# Side-chain replacements in a nanobody against a Plantibacter protein

The target is the Bacteriocin-protection, YdeI or OmpD-Associated protein from Plantibacter, or possibly one domain of it.

Target sequence: MGRHADVGAAPLSATGTVVRLRPDLEEAIDDAGRLSFFRGLPNSAQRELAMWVERSDDAHRDARIEAVIELLAQRAVELRTAAPARTAGGQRR

Starting nanobody, numbered sequentially along the chain: QLQLVESGGGLVQAGGSMRLSCAASRNIDIPTRGWHRQAPGKQRELVAKILLSFPSYADSVKGRFTISRDNTKNTVYLQMNSLKVEDTAVYYCAAYSQDLNESYWGQGTQVTVSS

In silico complex, binder last:
Amino acid sequence: MGRHADVGAAPLSATGTVVRLRPDLEEAIDDAGRLSFFRGLPNSAQRELAMWVERSDDAHRDARIEAVIELLAQRAVELRTAAPARTAGGQRR
Amino acid sequence: QLQLVESGGGLVQAGGSMRLSCAASRNIDIPTRGWHRQAPGKQRELVAKILLSFPSYADSVKGRFTISRDNTKNTVYLQMNSLKVEDTAVYYCAAYSQDLNESYWGQGTQVTVSS
Repeated sequence: MGRHADVGAAPLSATGTVVRLRPDLEEAIDDAGRLSFFRGLPNSAQRELAMWVERSDDAHRDARIEAVIELLAQRAVELRTAAPARTAGGQRR
Repeated sequence: QLQLVESGGGLVQAGGSMRLSCAASRNIDIPTRGWHRQAPGKQRELVAKILLSFPSYADSVKGRFTISRDNTKNTVYLQMNSLKVEDTAVYYCAAYSQDLNESYWGQGTQVTVSS
């Protein structure tokens, strides 16, 4: 379960390292208020999303970034309403 | 050009299960696929969607329906369990290309849940 803190991996590599995002993707996620949520995803999920954005050409990159942000927003809502709410017969989320 | 073809619909008793399929006519990078449904007299509603490997669901179907994709067959599936009469609708599959900002729709398949 431990994570390696050693950095240096490009966003496309990163088994066991921090998934590096190019600045425009990272800034867009942060501006949407979703960066902490993104970083809480498993590294494989972070990598899958980042690699999908990086595989686009420049003309389509913004559309993929927007799709990632929309996905993050939707998953944050789903996690808030699904698992923790059930355990909170006494805990509100 | 791109055509989506639904199959698997029909008549099923309440409590039963049914699996819908949606095949795309060609191998294209379409990261978002989904299922919508429209009951008589109601607006079409999103049932489930999947972006890459990340599914999401309408509240009314969570825990009962599962969307999945098989990229080797260019096909998405909707597994519907514990069906209710209120699930009766025409089900449409959809694909959305973020790159092209275009949506593609199938012709629909009828699902009828009888009590």

All structures and effects on binding here are a computational model's presumably sensible estimates, and none has been measured.

## L52N

What happens when asparagine replaces Leu52 in the binder's CDR2 loop?

L52N is predicted to impair binding severely, so the starting design remains the parent sequence. Leucine rests against the target's Glu48, Leu49 and Trp52, whereas the mutant cannot be placed on the target with confidence. A polar amide probably makes a poor cover for this partly hydrophobic helical surface.

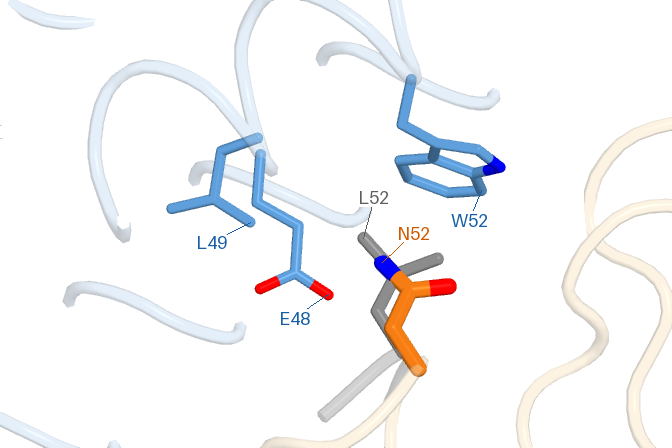
L52N laid onto the parent's pose, with the old side chain gray, the new one orange and target residues Glu48, Leu49 and Trp52 blue. In every panel, a dashed line is a polar contact in that particular model; the text counts only contacts that most of the models share.

## D99Y

How does tyrosine fare in place of Asp99 in the binder's CDR3?

D99Y is a far poorer predicted binder and is set aside. Aspartate lies against the target's His60 and forms a salt bridge with its Arg64, but tyrosine yields no reliable pose. Either the lost charge or the added bulk could be responsible.

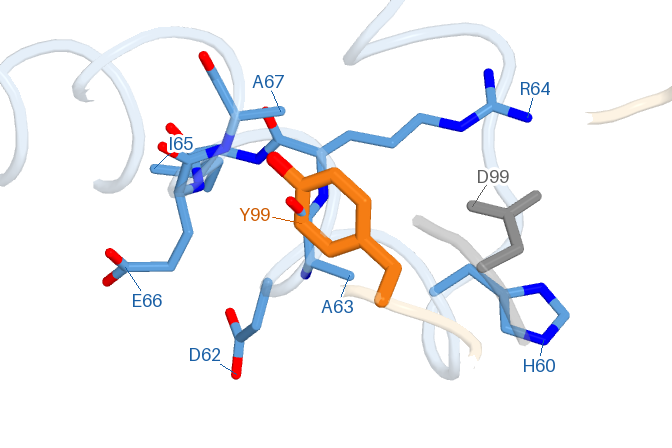
D99Y laid onto the parent's pose, near target residues including His60, Ala63 and Arg64.

## Q98V

What does valine do at the neighboring binder position, Gln98?

The modelled interface improves, and Q98V enters the parent sequence. Glutamine packs against the target's Ala67, while valine also meets its Trp52, Ala63 and Arg64. A compact hydrocarbon seems to suit this patch of aromatic ring, methyl groups and arginine stem. Elsewhere, binder Lys62 gains contact with target Glu78.

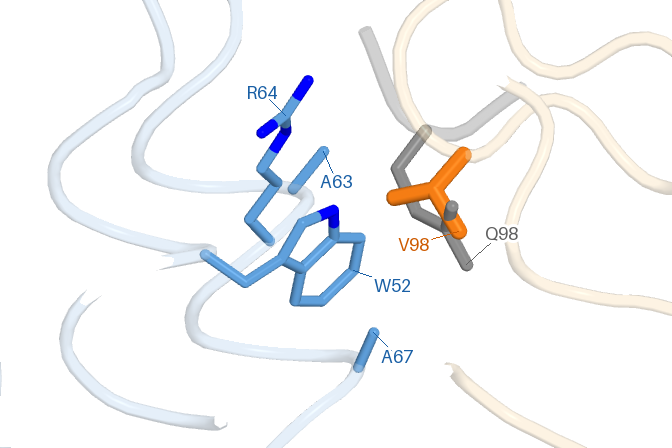
Q98V with target residues Trp52, Ala63, Arg64 and Ala67.

## D99S

With Val98 in place, what comes of changing binder Asp99 to serine?

The modelled interface deteriorates sharply with D99S, and aspartate stays. No dependable pose succeeds the one in which Asp99 meets target His60 and Arg64. Serine is small, so excess bulk cannot be the whole problem at this position, and the missing negative charge becomes the likelier cause.

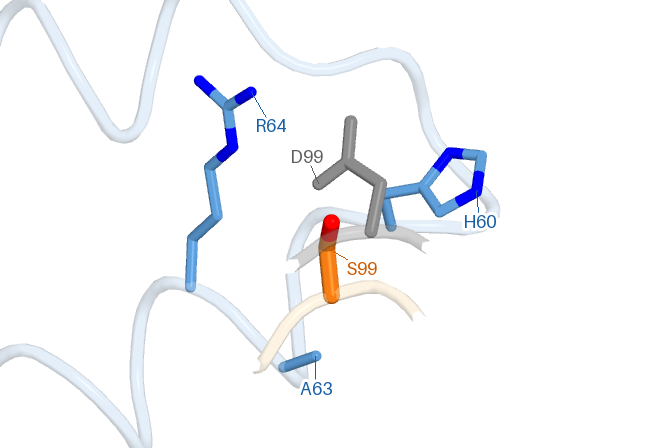
D99S with target residues His60, Ala63 and Arg64.

## D99Y with Val98

How does tyrosine at binder position 99 behave beside valine?

D99Y is again predicted to impair binding greatly and is dropped. The parent's aspartate engages target His60 and Arg64, while the mutant's placement is uncertain. Valine's broader packing next door apparently cannot make up for the salt bridge.

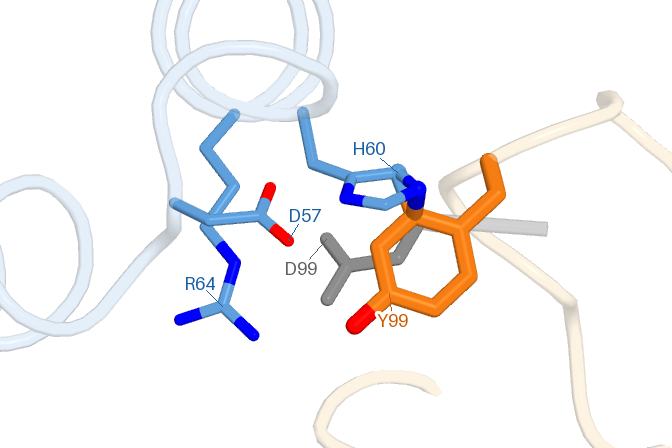
D99Y with target residues Asp57, His60 and Arg64.

## V98T

What if the binder's Val98 becomes threonine?

V98T is a poorer predicted binder, so valine is retained. Threonine still touches target Trp52 and Ala63 but no longer Arg64 or Ala67. Binder Lys62 also leaves target Glu78, while binder Asp29 gains a salt bridge to target Arg55. Threonine has nearly valine's shape, with a hydroxyl in place of a methyl, which suggests that this patch prefers a nonpolar partner.

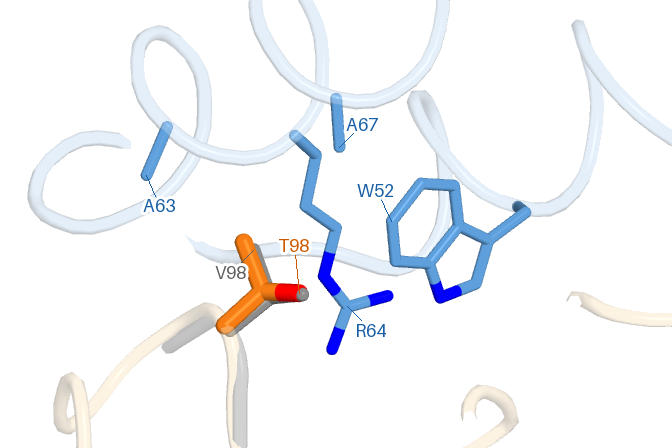
V98T with target residues Trp52, Ala63, Arg64 and Ala67.

## D99Q

What is the effect of glutamine in place of binder Asp99?

With D99Q the modelled interface deteriorates badly, and the parent sequence stands. Aspartate's contacts with target His60 and Arg64 give way to an unresolved binding mode. Glutamine can form hydrogen bonds, but its longer, neutral side chain presumably cannot match a carboxylate's attraction to arginine.

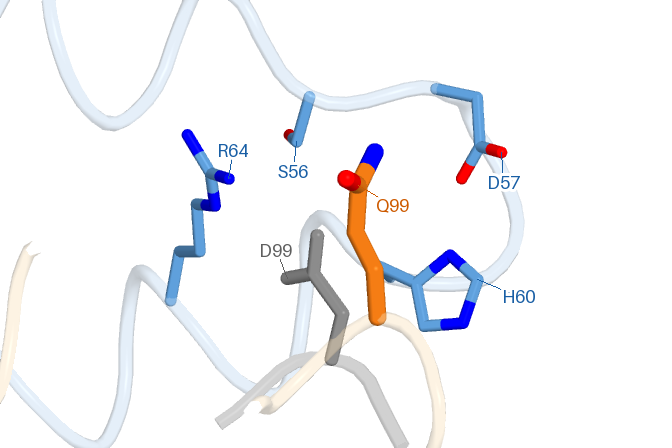
D99Q with target residues Ser56, Asp57, His60 and Arg64.

## K49R

How does arginine compare with Lys49 in the binder's CDR2?

K49R leaves predicted binding about the same and is not carried forward. Lysine forms a salt bridge with target Glu70, whereas arginine only grazes target Gln74. The contact between binder Lys62 and target Glu78 disappears too. Neither lost interaction seems to matter much, so a salt bridge in a model need not be an anchor.

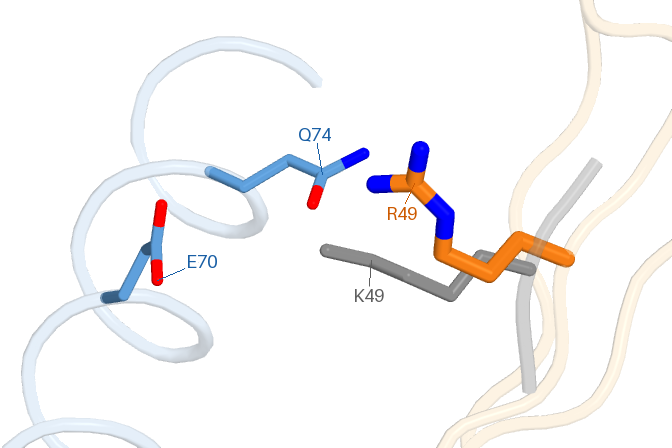
K49R with target residues Glu70 and Gln74.

## K49Y

And what if binder Lys49 becomes tyrosine?

K49Y is predicted to impair binding, so lysine stays. The pose shifts, with tyrosine lying against target Ala82 where lysine pairs with target Glu70, and binder Lys62 loses target Glu78. Since arginine gives up the same contacts without evident cost, the aromatic ring and the accompanying shift are the more plausible causes.

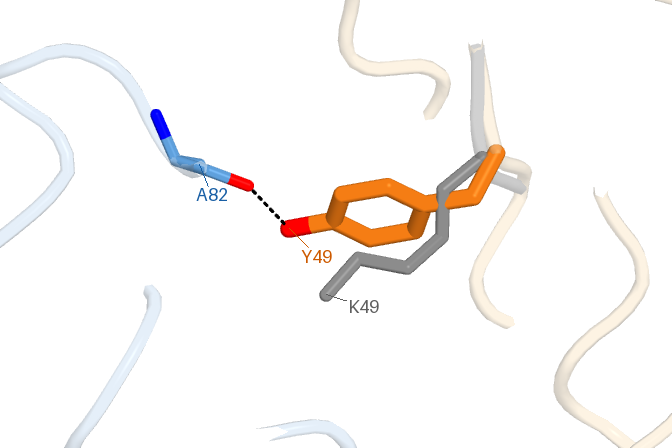
K49Y near target Ala82, with the old binder laid onto the new pose.

## Y57N

What follows from exchanging Tyr57 in the binder's CDR2 for asparagine?

Y57N is about as good a predicted binder as the parent sequence, which is kept. Tyrosine only brushes target Glu78, and asparagine makes no consistent contact with the target. This position appears too peripheral for its ring to contribute much.

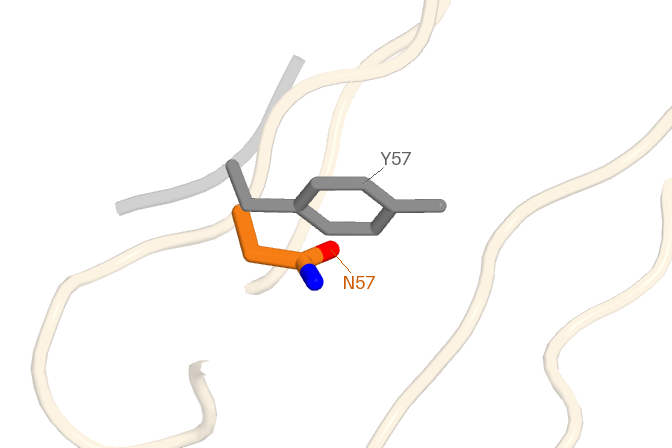
Y57N, with no target residue near enough to be drawn.

## L52Y

How does the interface respond to tyrosine at binder Leu52?

The modelled interface deteriorates greatly, and L52Y is discarded. In the current parent, leucine sits against target Glu48 and Trp52, while the mutant finds no convincing pose. Although an aromatic ring can stack on tryptophan, tyrosine may be too long, flat or polar for the space leucine fills.

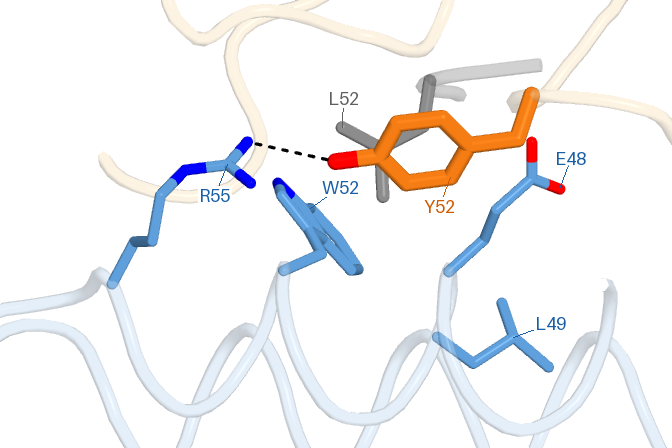
L52Y with target residues Glu48, Leu49, Trp52 and Arg55.

## L52K

What about lysine in place of binder Leu52?

L52K is a much poorer predicted binder, and leucine remains. Lysine keeps the contact with target Trp52 but loses the one with target Glu48, forming no salt bridge despite their opposite charges. Taken with asparagine and tyrosine, this points to a site that wants a nonpolar side chain of about leucine's size.

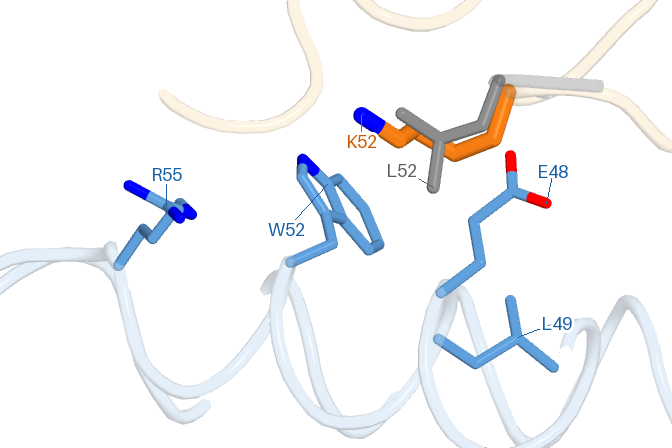
L52K with target residues Glu48, Leu49, Trp52 and Arg55.

## P31I

What happens when isoleucine takes over from Pro31 in the binder's CDR1?

P31I is predicted to impair binding and is not adopted. Both residues lie against target Trp52, so the differences are elsewhere. The binder's Lys49, Leu51 and Lys62 lose the target's Glu70, Trp52 and Glu78, respectively. Meanwhile binder Asp29 gains a salt bridge to target Arg64, and binder Ser56 a hydrogen bond to target Glu78. Proline's constrained backbone may hold the loop in a useful shape.

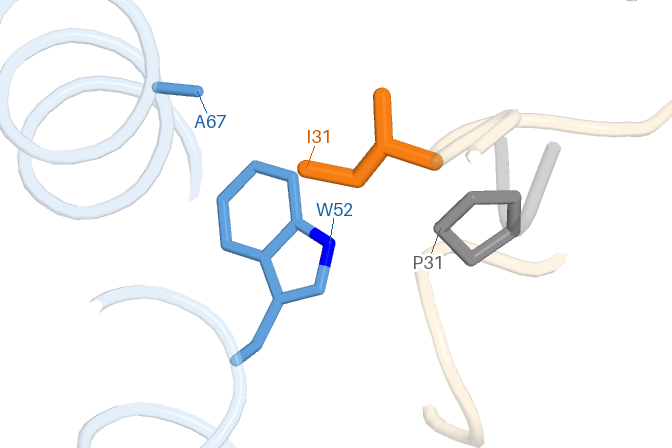
P31I with target residues Trp52 and Ala67.

## P55N

How does asparagine fare at Pro55 in the binder's CDR2?

Predicted binding is essentially unchanged by P55N, and the parent sequence keeps proline. Proline skims target Arg75, while asparagine makes a backbone hydrogen bond to it. However, the binder's Lys49, Phe54 and Lys62 lose the target's Glu70, Glu48 and Glu78, respectively. These changes may cancel, or each may count for little.

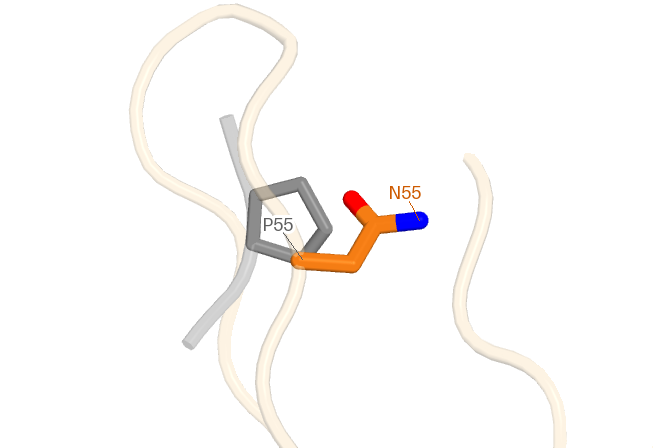
P55N, with no target residue close enough to appear.

## F54Y

What does an added hydroxyl do, turning Phe54 in the binder's CDR2 into tyrosine?

The modelled interface deteriorates with F54Y, so phenylalanine stays. Either ring packs among target Ala45, Glu48, Leu49 and Leu71, and tyrosine adds a hydrogen bond to Glu48. Yet binder Ser53 loses its hydrogen bonding to that glutamate, including the backbone interaction. The hydroxyl probably competes for Glu48, gaining a bond at the expense of a better arrangement.

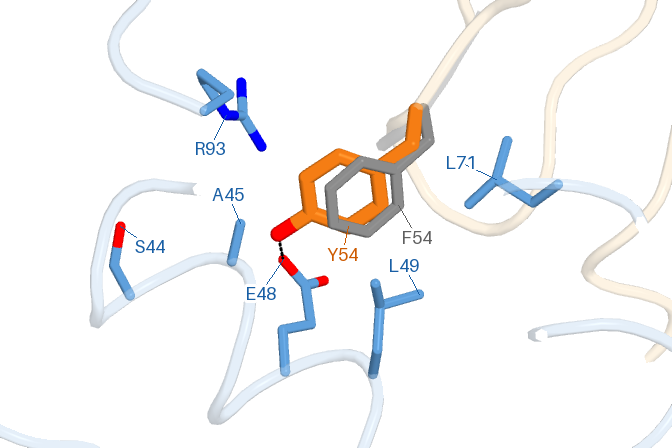
F54Y among target residues including Ala45, Glu48, Leu49 and Leu71.

## D99N

What results when binder Asp99 becomes its amide, asparagine?

D99N is a far poorer predicted binder and is rejected. Aspartate holds target His60 and Arg64, but asparagine gives no trustworthy pose. Because this replacement nearly preserves size and shape, it is the clearest sign that negative charge is what tyrosine, serine and glutamine also lack here.

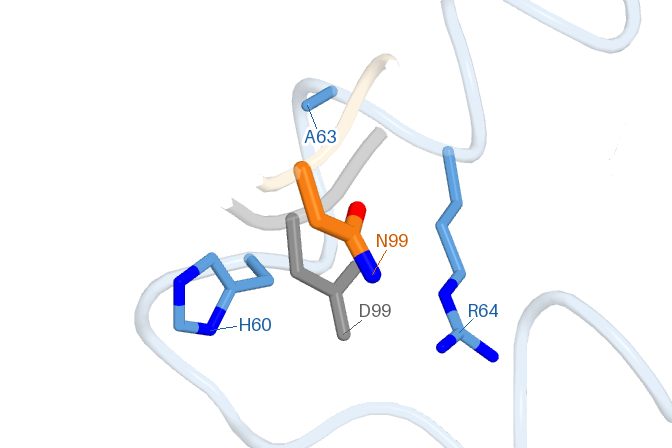
D99N with target residues His60, Ala63 and Arg64.

## L51T

How does threonine compare with Leu51 in the binder's CDR2?

L51T is predicted to improve binding and joins Q98V in the parent sequence. Leucine touches target Trp52 and Leu71, and threonine only Leu71. Binder Asp29 gains salt bridges to target Arg55 and Arg64, while the binder's Lys49, Phe54 and Lys62 lose the target's Glu70, Glu48 and Glu78, respectively. Threonine's own contacts do not explain the gain, but a smaller side chain may let CDR1 settle nearer the arginines.

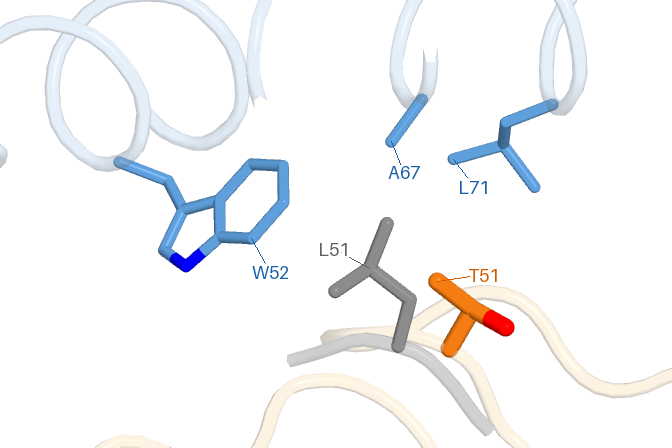
L51T with target residues Trp52, Ala67 and Leu71.

## I30L

What comes of swapping Ile30 in the binder's CDR1 for its isomer, leucine?

I30L is a better predicted binder and is carried forward. Neither side chain makes lasting contact with the target. The adjacent binder residue, Asp29, gains a hydrogen bond to target Trp52 and gives up its salt bridge to target Arg55. The effect looks indirect: moving the side chain's branch away from the backbone may change how the loop presents Asp29.

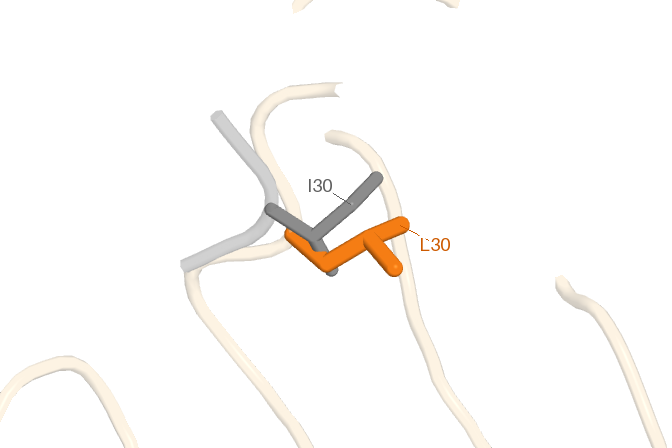
I30L, with no target residue within drawing range.

## Q98V, L51T and I30L together

The best design of the series carries these three replacements. It is a far better predicted binder than the starting nanobody, and its interface is modelled with confidence.

Final sequence: QLQLVESGGGLVQAGGSMRLSCAASRNIDLPTRGWHRQAPGKQRELVAKITLSFPSYADSVKGRFTISRDNTKNTVYLQMNSLKVEDTAVYYCAAYSVDLNESYWGQGTQVTVSS

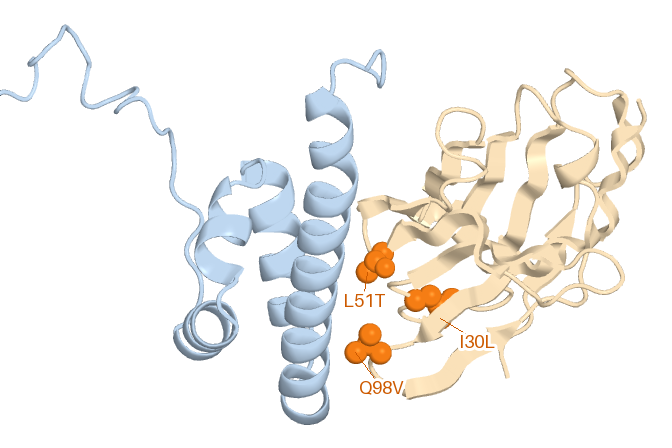
The whole final complex, with the target pale blue, the binder pale orange and the side chains changed by I30L, L51T and Q98V as orange spheres.

What, then, does this target want from a binder?

The predictions favor closely fitted nonpolar side chains on a mostly helical surface around target Trp52. On the binder, that means leucine at 52, valine at 98 and proline at 31, all touching the tryptophan. Binder Phe54 covers a neighboring patch formed by target Leu41, Ala45, Leu49, Leu71 and Arg75.

They also strongly favor aspartate at binder position 99, facing target His60 and Arg64. Binder Asp29 shares that arginine and Ser53 hydrogen bonds to target Glu48, although neither is tested by a replacement of its own. Threonine at binder position 51 and leucine at 30 are preferred, perhaps for how they position other residues.

The changes to avoid in the binder are, above all, a neutral residue at 99 and a polar, charged or aromatic one at 52. Tyrosine at 49 or 54, threonine at 98 and isoleucine at 31 carry smaller but clear predicted costs, while arginine at 49 and asparagine at 55 or 57 make little difference.